The starting design is a nanobody modelled against a VOC family protein from Clostridium, which it meets mainly with its CDR2 and CDR3 loops.

Target: MENMKKPTFSLSHVGINSENIEKAKNTATLLANLFDFEQNETEISIFVEKCVEVMKHKGFGTYGHIGFYTENVGDSMKYLKEKGIKFDFESAKYNDNNELILIYMEEEISGFAIHLTSKK

Starting nanobody: QVQLVESGGGLVQAGGSLRLSCAASGSTSSINSMGWYRQAPGKQRDFLAVIFRDGDADYADSVKGRFTISRDNAKNTAYLQMNSLKVEDTAVYYCAADLAGGLHYDYWGQGTQVTVSS

This is the structural model for those sequences.
């Protein structure tokens, strides 16, 4: 096994799939009310206290997705590829400098889609 | 990759209607949702509407009841029907698409100008 530097990873957020927009809003509101969390609604999802993303519809993953923060997604992806992990390049997102900032693993882990992200 | 091309913008009198189209091309089978935004000079870009593959849609409060988003999955095209237009609806209108359940849309069109005259 060949590596330059080991990347670091931390939990960014957990995504929850919803059947439809109405159910997503109900779920997000329930979580916010129970824990006094703030909601931040986007076009496709509702973030609850920044760490829980309630999708307005079904996104990737059977149950949802888990995002891991890493400073350099490209380097971290190369590191994980050397361990046999495959990535879904159709899911790739790039910033204005054409740097990879988000990508999903091809396979789920325990029903969750896994992505790397360099956005906090 | 996906390219988005807006059309249907132009000049319209207040009280009038206009229909915008957004045609997607490229790797369109992975598009999860499509949306419309607008940006007036000197203002932030505003969300207007989003539509998912099954036709479920959501709207900003400011346009609910006046604007309707729809899509034709066979043509990979989203539409924004704008009725009862007001001068304050004057803006550049942008189409966006999301390929996956991400934090924000991946692809944006270049925009189409809508000008509402009094």
């Amino acid at each position: 096994m060949e590596n330059m530097k080991k990347p670091t990873f931390s939990l960014s957020h957990v995504g929850i799939n919803s059947e439809n927009i109405e159910k997503a809003k109900n779920t997000a509101t329930l979580l916010a009310n129970l824990f006094d969390f703030e909601q931040n609604e986007t076009e496709i999802s509702i973030f609850v206290e920044k760490c829980v993303e309630v999708m307005k519809h079904k996104g990737f993953g059977t149950y949802g997705h888990i995002g891991f923060y890493t400073e350099n997604v490209g380097d971290s992806m190369k590191y994980l590829k050397e361990k046999g992990i495959k990535f879904d390049f159709e899911s790739a997102k790039y910033n204005d400098n054409n740097e990879l900032i988000l990508i999903y693993m091809e396979e789920e882990i325990s029903g969750f889609a896994i992505h790397l992200t360099s956005k906090k | 990759q996906v390219q988005l091309v807006e059309s249907g913008g132009g000049l319209v009198q207040a009280g009038g209607s206009l229909r915008l189209s957004c045609a997607a091309s490229g790797s369109t089978s992975s598009i999860n949702s499509m949306g419309w935004y607008r940006q007036a000079p000197g203002k932030q870009r505003d969300f207007l509407a989003v539509i998912f593959r099954d036709g479920d849609a959501d709207y900003a409060d400011s346009v609910k009841g006046r604007f309707t988003i729809s899509r034709d999955n066979a043509k990979n095209t989203a539409y924004l029907q704008m009725n009862s237009l007001k001068v304050e609806d004057t803006a550049v209108y942008y189409c966006a698409a999301d390929l996956a359940g991400g934090l924000h849309y991946d692809y944006w069109g270049q925009g189409t100008q809508v000008t509402v005259s009094s």

Numbering is sequential along each chain, with no antibody scheme. Every structure and binding effect here is a model prediction, not an experimental finding.

In CDR2, Phe52 lies against the target's Ile21, Ile44, Lys56 and His57, while Asp58 forms salt bridges with target Lys25 and Lys56. CDR3 reaches target Phe60, Lys93 and Tyr104, and the framework touches target Glu43. Each step edits the template, meaning the best design so far.

## Step 1: Position 30

With Ser30 to Arg in CDR1, binding probably improves. Serine only grazes the target's Glu90, whereas the long, positive arginine forms salt bridges with both Asp88 and Glu90 there, a likely source of the gain. Arg30 joins the template.

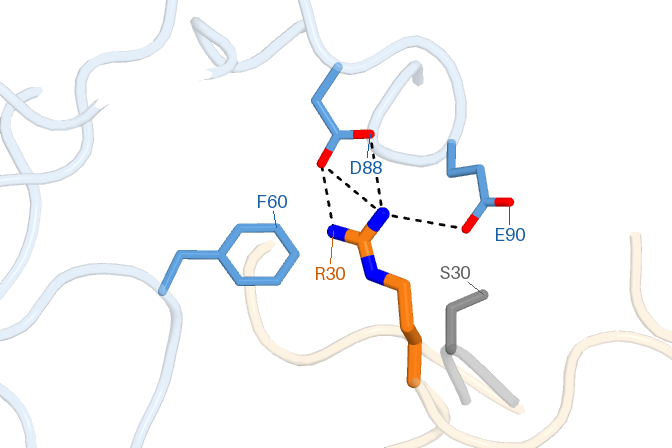
Ser30 to Arg near target Asp88 and Glu90, with the old side chain gray, the new one orange and target residues blue. Each close-up shows one of several predicted models, with close polar atoms joined by dashes; the text counts only contacts that most of the models share.

## Step 2: Position 99

Leu99 to Trp in CDR3 is predicted to bind worse than the template. The larger ring meets target Phe60 and Ser91 but gives up leucine's contact with Glu90, apparently a poor trade. Leucine stays.

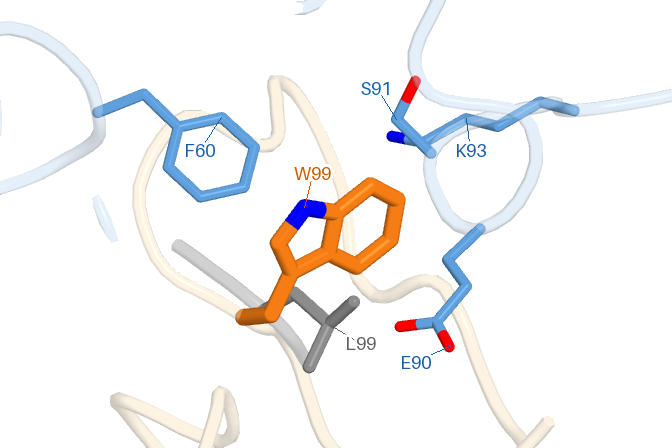
Leu99 to Trp near target Phe60, Glu90 and Ser91.

## Step 3: Position 98

Asp98 to Ile in CDR3 yields a looser binder in the model. A salt bridge to target Lys93 gives way to a hydrophobic contact with target Ile44, which seems not to replace it. Aspartate stays.

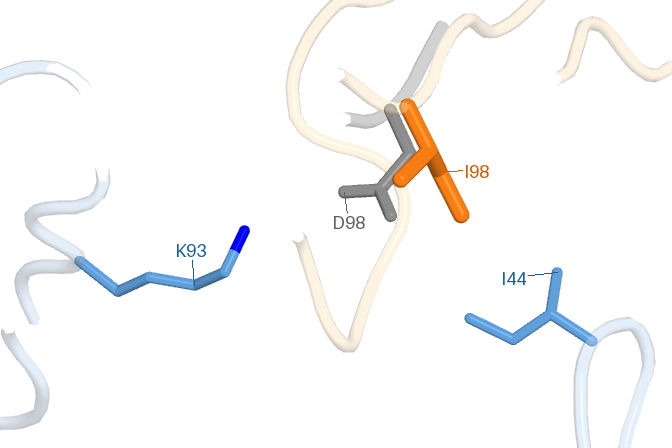
Asp98 to Ile near target Ile44 and Lys93.

## Step 4: Positions 52 and 101

With Phe52 to Ala and Gly101 to Ser, predicted binding trails the template by far. The model cannot place this variant reliably. Alanine removes the CDR2 ring that covers target Ile21, Lys56 and His57, and serine may strain CDR3 where its backbone bonds to target Tyr104. Either could be responsible, and neither is kept.

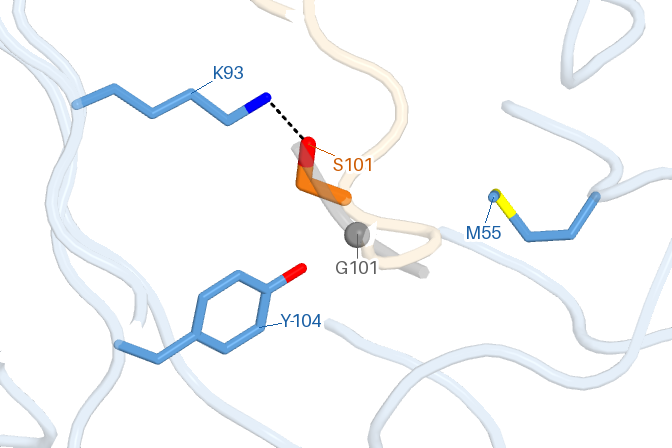
Gly101 to Ser near target Met55, Lys93 and Tyr104.

## Step 5: Position 103

Leu103 to Ser in CDR3 seems not to matter for predicted binding. In the template, leucine rests against target Leu102 and Lys119, while serine only brushes Ile44, Glu53 and Lys93. That packing appears dispensable, but the template is unchanged.

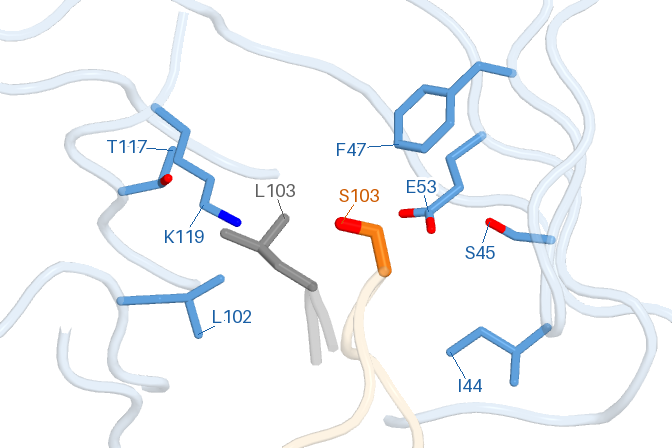
Leu103 to Ser among target Ile44, Glu53, Leu102 and Lys119.

## Step 6: Position 27

With Ser27 to Ala in CDR1, binding probably stays about the same. Both residues make only glancing contact with target Glu90, so the hydroxyl seems to add little here. Serine remains.

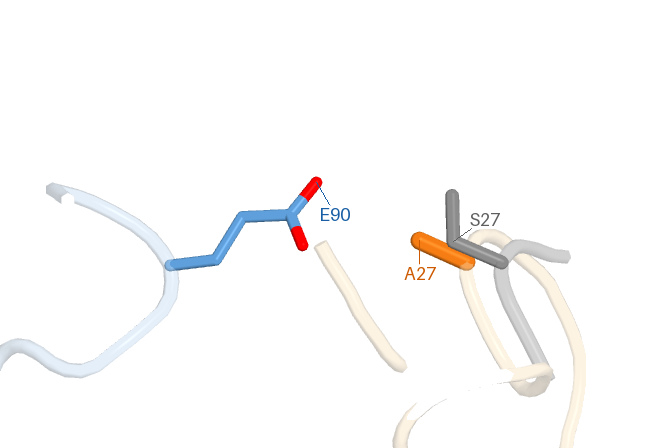
Ser27 to Ala near target Glu90.

## Step 7: Position 100

Ala100 to Gly in CDR3 is predicted to bind better than the template. Alanine leans on target Gly59, whereas glycine makes a backbone-to-backbone hydrogen bond with target Phe60. Removing the methyl group may let the loop settle closer: Asp98 also gains contact with target Ile44, and Leu103's backbone bonds to target Glu53. Gly100 is kept.

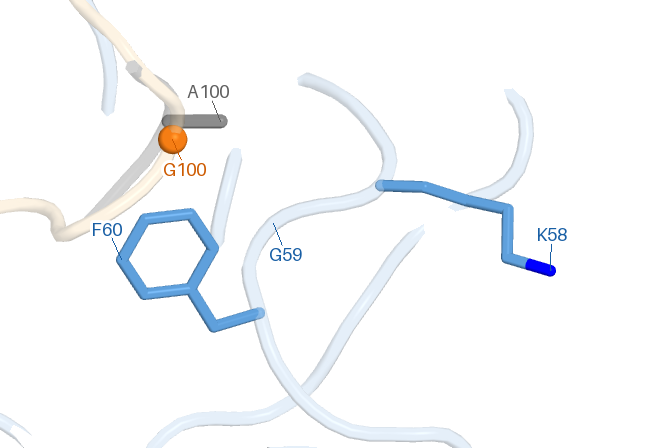
Ala100 to Gly beside target Lys58, Gly59 and Phe60.

## Step 8: Positions 56 and 105

Asp56 to His with Tyr105 to Trp yields a far looser binder in the model. In CDR2, histidine touches target Asn20 but loses aspartate's hydrogen bond to the Ile21 backbone, and nearby Asp58 loses both salt bridges. In CDR3, tryptophan keeps target Ile44 but leaves Glu43. The disrupted CDR2 network is a plausible cause, though the edits cannot be separated. Both are dropped.

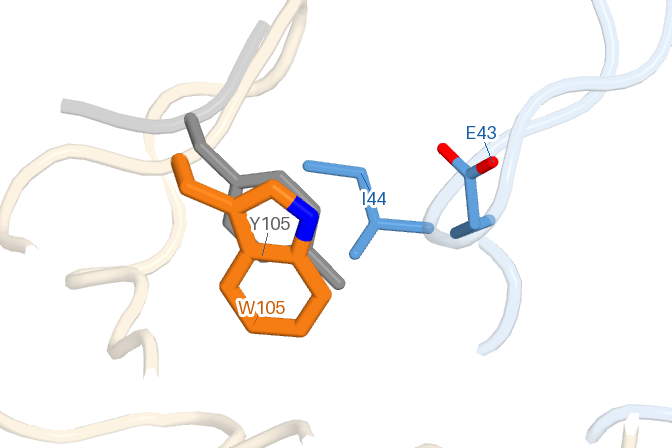
Tyr105 to Trp beside target Glu43 and Ile44.

## Step 9: Positions 52 and 58

With Phe52 to Trp and Asp58 to Glu, predicted binding surpasses the template's. The broader ring adds target Ile44 to its contacts with Ile21, Lys56 and His57. Glutamate preserves the salt bridges to target Lys25 and Lys56, still close to the like-charged Glu41. Better packing may help, but the credit belongs to the pair, and both carry forward.

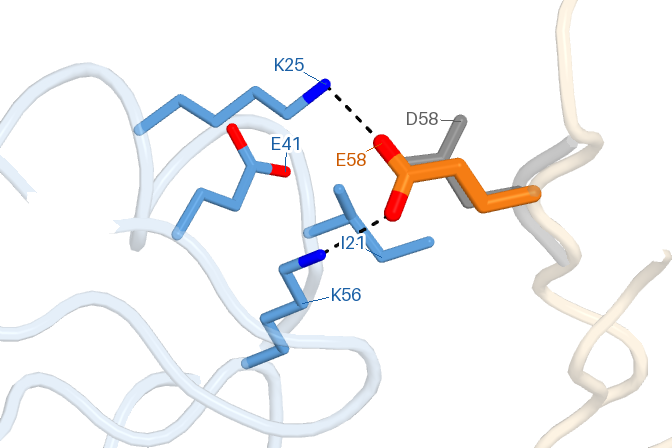
Asp58 to Glu among target Ile21, Lys25, Glu41 and Lys56.

## Step 10: Position 100

Gly100 to Ala seems to hurt predicted binding badly. Alanine again rests on target Gly59, and the backbone bond to Phe60 disappears, along with the Asp98 and Leu103 contacts gained in step 7. Even a methyl group appears too much here, so glycine stays.

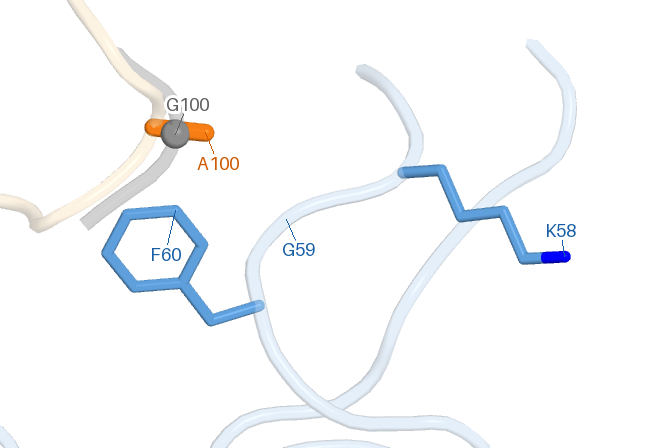
Gly100 to Ala beside target Lys58, Gly59 and Phe60.

## Step 11: Positions 54 and 106

With Asp54 to Gly and Asp106 to Ala, binding probably changes little. CDR2 loses a hydrogen bond to target His57, and CDR3 loses Asp106's salt bridge to target Lys93. Asp98 now pairs with that lysine, which may compensate. Neither edit is adopted.

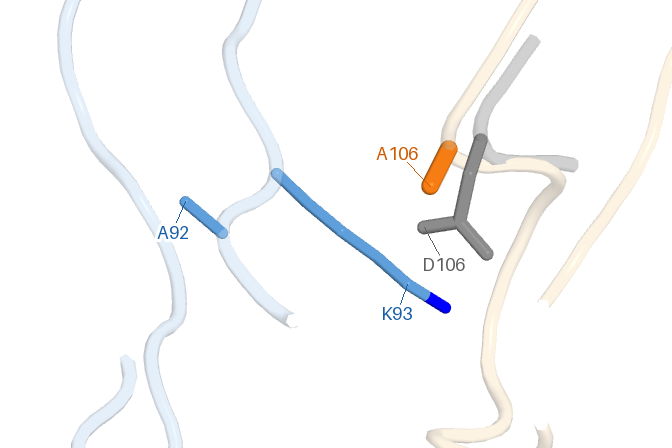
Asp106 to Ala near target Ala92 and Lys93.

## Step 12: Positions 30 and 106

Arg30 to Glu with Asp106 to Glu is predicted to bind far worse than the template. Glu106 retains the salt bridge to target Lys93, but Glu30 finds no lasting contact. Reversing the charge that faces target Asp88 and Glu90 is the likelier cause, in line with step 1. Both are dropped.

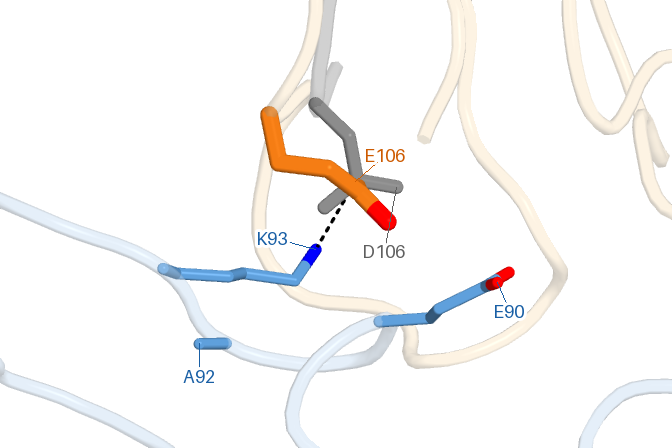
Asp106 to Glu near target Glu90, Ala92 and Lys93.

## Step 13: Positions 99, 105 and 106

Leu99 to Phe, Tyr105 to Phe and Asp106 to Ser together yield a tighter binder in the model. Phe99 keeps contact with target Phe60 and Glu90, and Phe105 with target Glu43 and Ile44. Ser106 hydrogen-bonds to target Lys93 while Asp98 takes over the salt bridge, and Leu103 gains contacts with target Thr42 and Phe47. CDR3 may fit better overall, though no single edit can be credited. All three are kept.

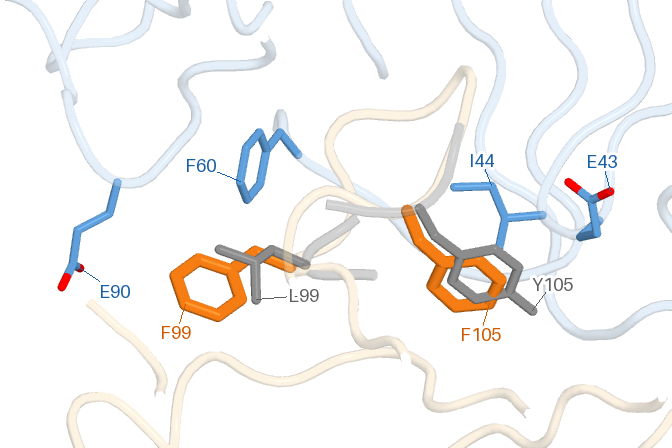
Tyr105 to Phe and Leu99 to Phe with target Glu43, Ile44, Phe60 and Glu90.

## Step 14: Positions 33 and 100

With Ser33 to Ala and Gly100 to Phe, predicted binding falls far behind the template's. In CDR1, alanine loses only a faint touch on target Ile44. Phe100 reaches that isoleucine but forfeits the backbone bond to target Phe60, and Asp98 and Leu103 lose contacts. Step 10 makes position 100 the main suspect. Neither edit stays.

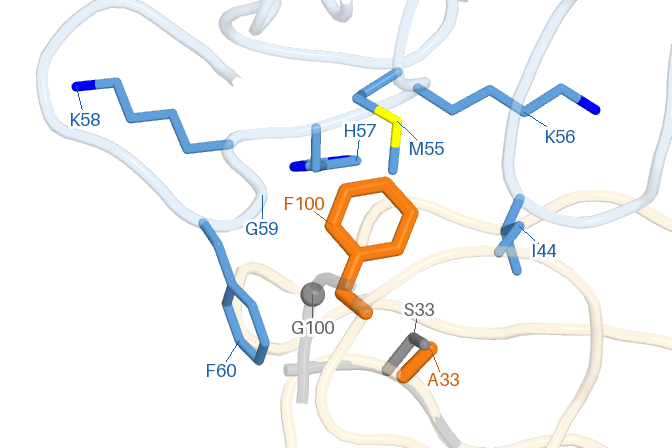
Gly100 to Phe and Ser33 to Ala near target Ile44, Gly59 and Phe60.

## Step 15: Positions 30, 100 and 102

Arg30 to Ser, Gly100 to Ser and Gly102 to Ser together seem to hurt predicted binding severely. No dependable pose emerges. The edits remove the charge facing target Asp88 and Glu90 and replace glycines whose backbones bond to target Phe60 and Lys93, so several anchors may fail together. All are dropped.

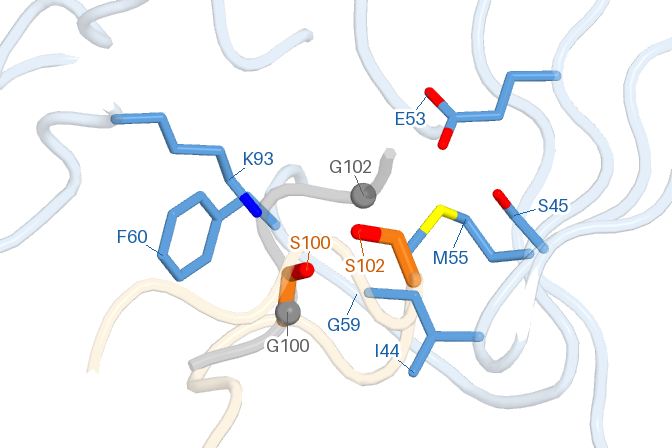
Gly102 to Ser and Gly100 to Ser, laid onto the template's pose near target Glu53, Phe60 and Lys93.

## Step 16: Position 58

With Glu58 to Ile, binding probably deteriorates sharply. Isoleucine still touches target Ile21 and Lys56 but cannot form salt bridges with Lys25 and Lys56. The negative charge appears valuable despite the target's nearby Glu41, and glutamate stays.

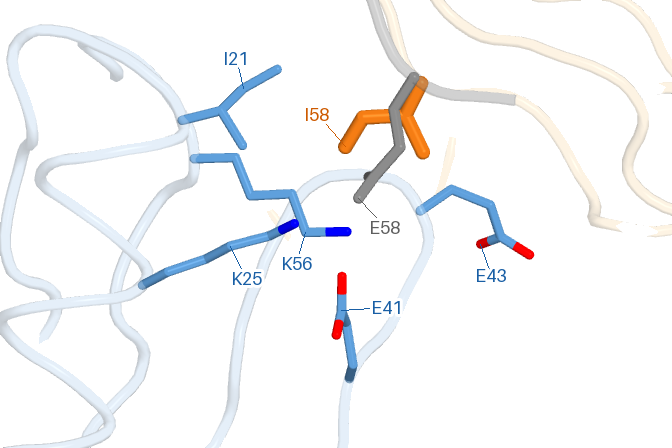
Glu58 to Ile among target Ile21, Lys25, Glu41 and Lys56.

## Step 17: Position 101

Gly101 to Tyr is predicted to bind far worse than the template. Tyrosine keeps the backbone bond to target Tyr104 and adds packing against Phe60, Glu90, Ser91 and Tyr104. However, it seems to crowd out its neighbors: Arg30 loses its salt bridge to target Glu90, Asp98 loses its bridge to Lys93, and Phe99 leaves Phe60. Glycine stays.

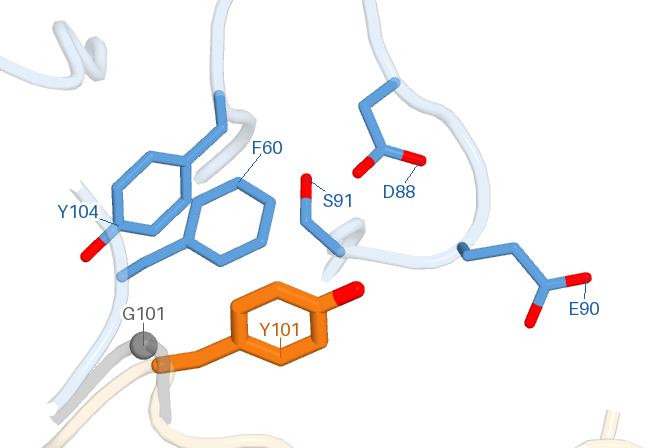
Gly101 to Tyr among target Phe60, Glu90, Ser91 and Tyr104.

## Step 18: Positions 52, 100 and 102

Trp52 to Phe, Gly100 to Ser and Gly102 to Ser yield a looser binder in the model. Phe52 loses target Ile44, and Ser100 trades the backbone bond to target Phe60 for contact with Gly59. Ser102 keeps its backbone bond to target Lys93 and adds a hydrogen bond to Glu53. The drop is milder than in step 15, which fits a role for Arg30, retained here. None is kept.

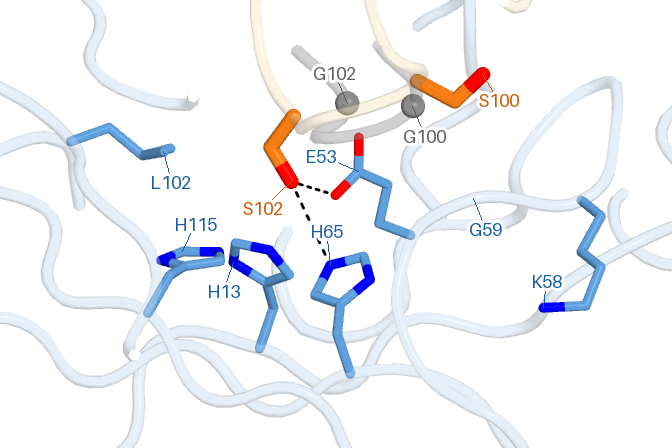
Gly102 to Ser and Gly100 to Ser near target Glu53, Lys58 and Gly59.

## Step 19: Position 99

With Phe99 to Trp, predicted binding lags far behind the template's. Tryptophan keeps target Phe60 and Glu90, adds Ser91 and hydrogen-bonds to the Glu90 backbone, while Ser106 loses its bond to target Lys93. These contacts hardly explain so large a drop, though step 2 also suggests tryptophan is too bulky here. Phenylalanine stays.

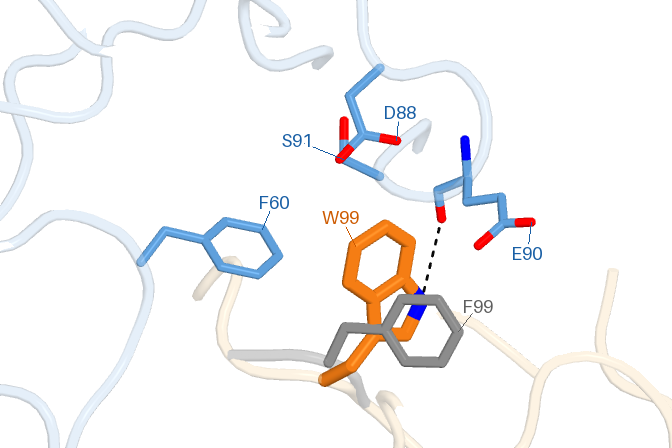
Phe99 to Trp near target Phe60, Glu90 and Ser91.

## The resulting design

The best design comes from step 13 and carries Arg30, Trp52, Glu58, Phe99, Gly100, Phe105 and Ser106. It is predicted to bind far better than the start, with a confidently modelled interface.

Final nanobody: QVQLVESGGGLVQAGGSLRLSCAASGSTSRINSMGWYRQAPGKQRDFLAVIWRDGDAEYADSVKGRFTISRDNAKNTAYLQMNSLKVEDTAVYYCAADFGGGLHFSYWGQGTQVTVSS

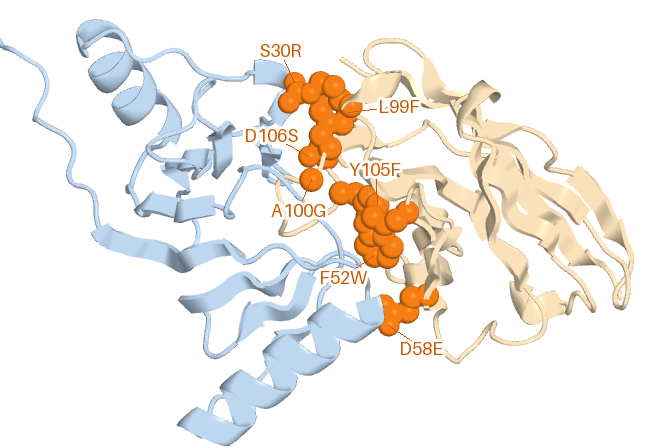
The final complex, with the target pale blue, the nanobody pale orange and side chains that differ from the start as orange spheres.

## What this target wants

The predictions favor matched charges: arginine at binder position 30 for target Asp88 and Glu90, an acid at 58 for target Lys25 and Lys56, and aspartate at 98 for target Lys93. Position 106 can be neutral with Asp98 present.

They also favor a large aromatic at 52 over target Ile21, Ile44, Lys56 and His57, with Asp56 preserved nearby, and phenylalanines at 99 and 105, although these preferences come from combined edits. Positions 27, 54 and 103 look more forgiving.

CDR3 appears to bind largely through its backbone, so the predictions favor glycine at 100 and 101 and, less certainly, at 102. They argue against any side chain at 100, bulk at 101, tryptophan at 99, and trading the salt bridges at 58 or 98 for hydrophobic contact.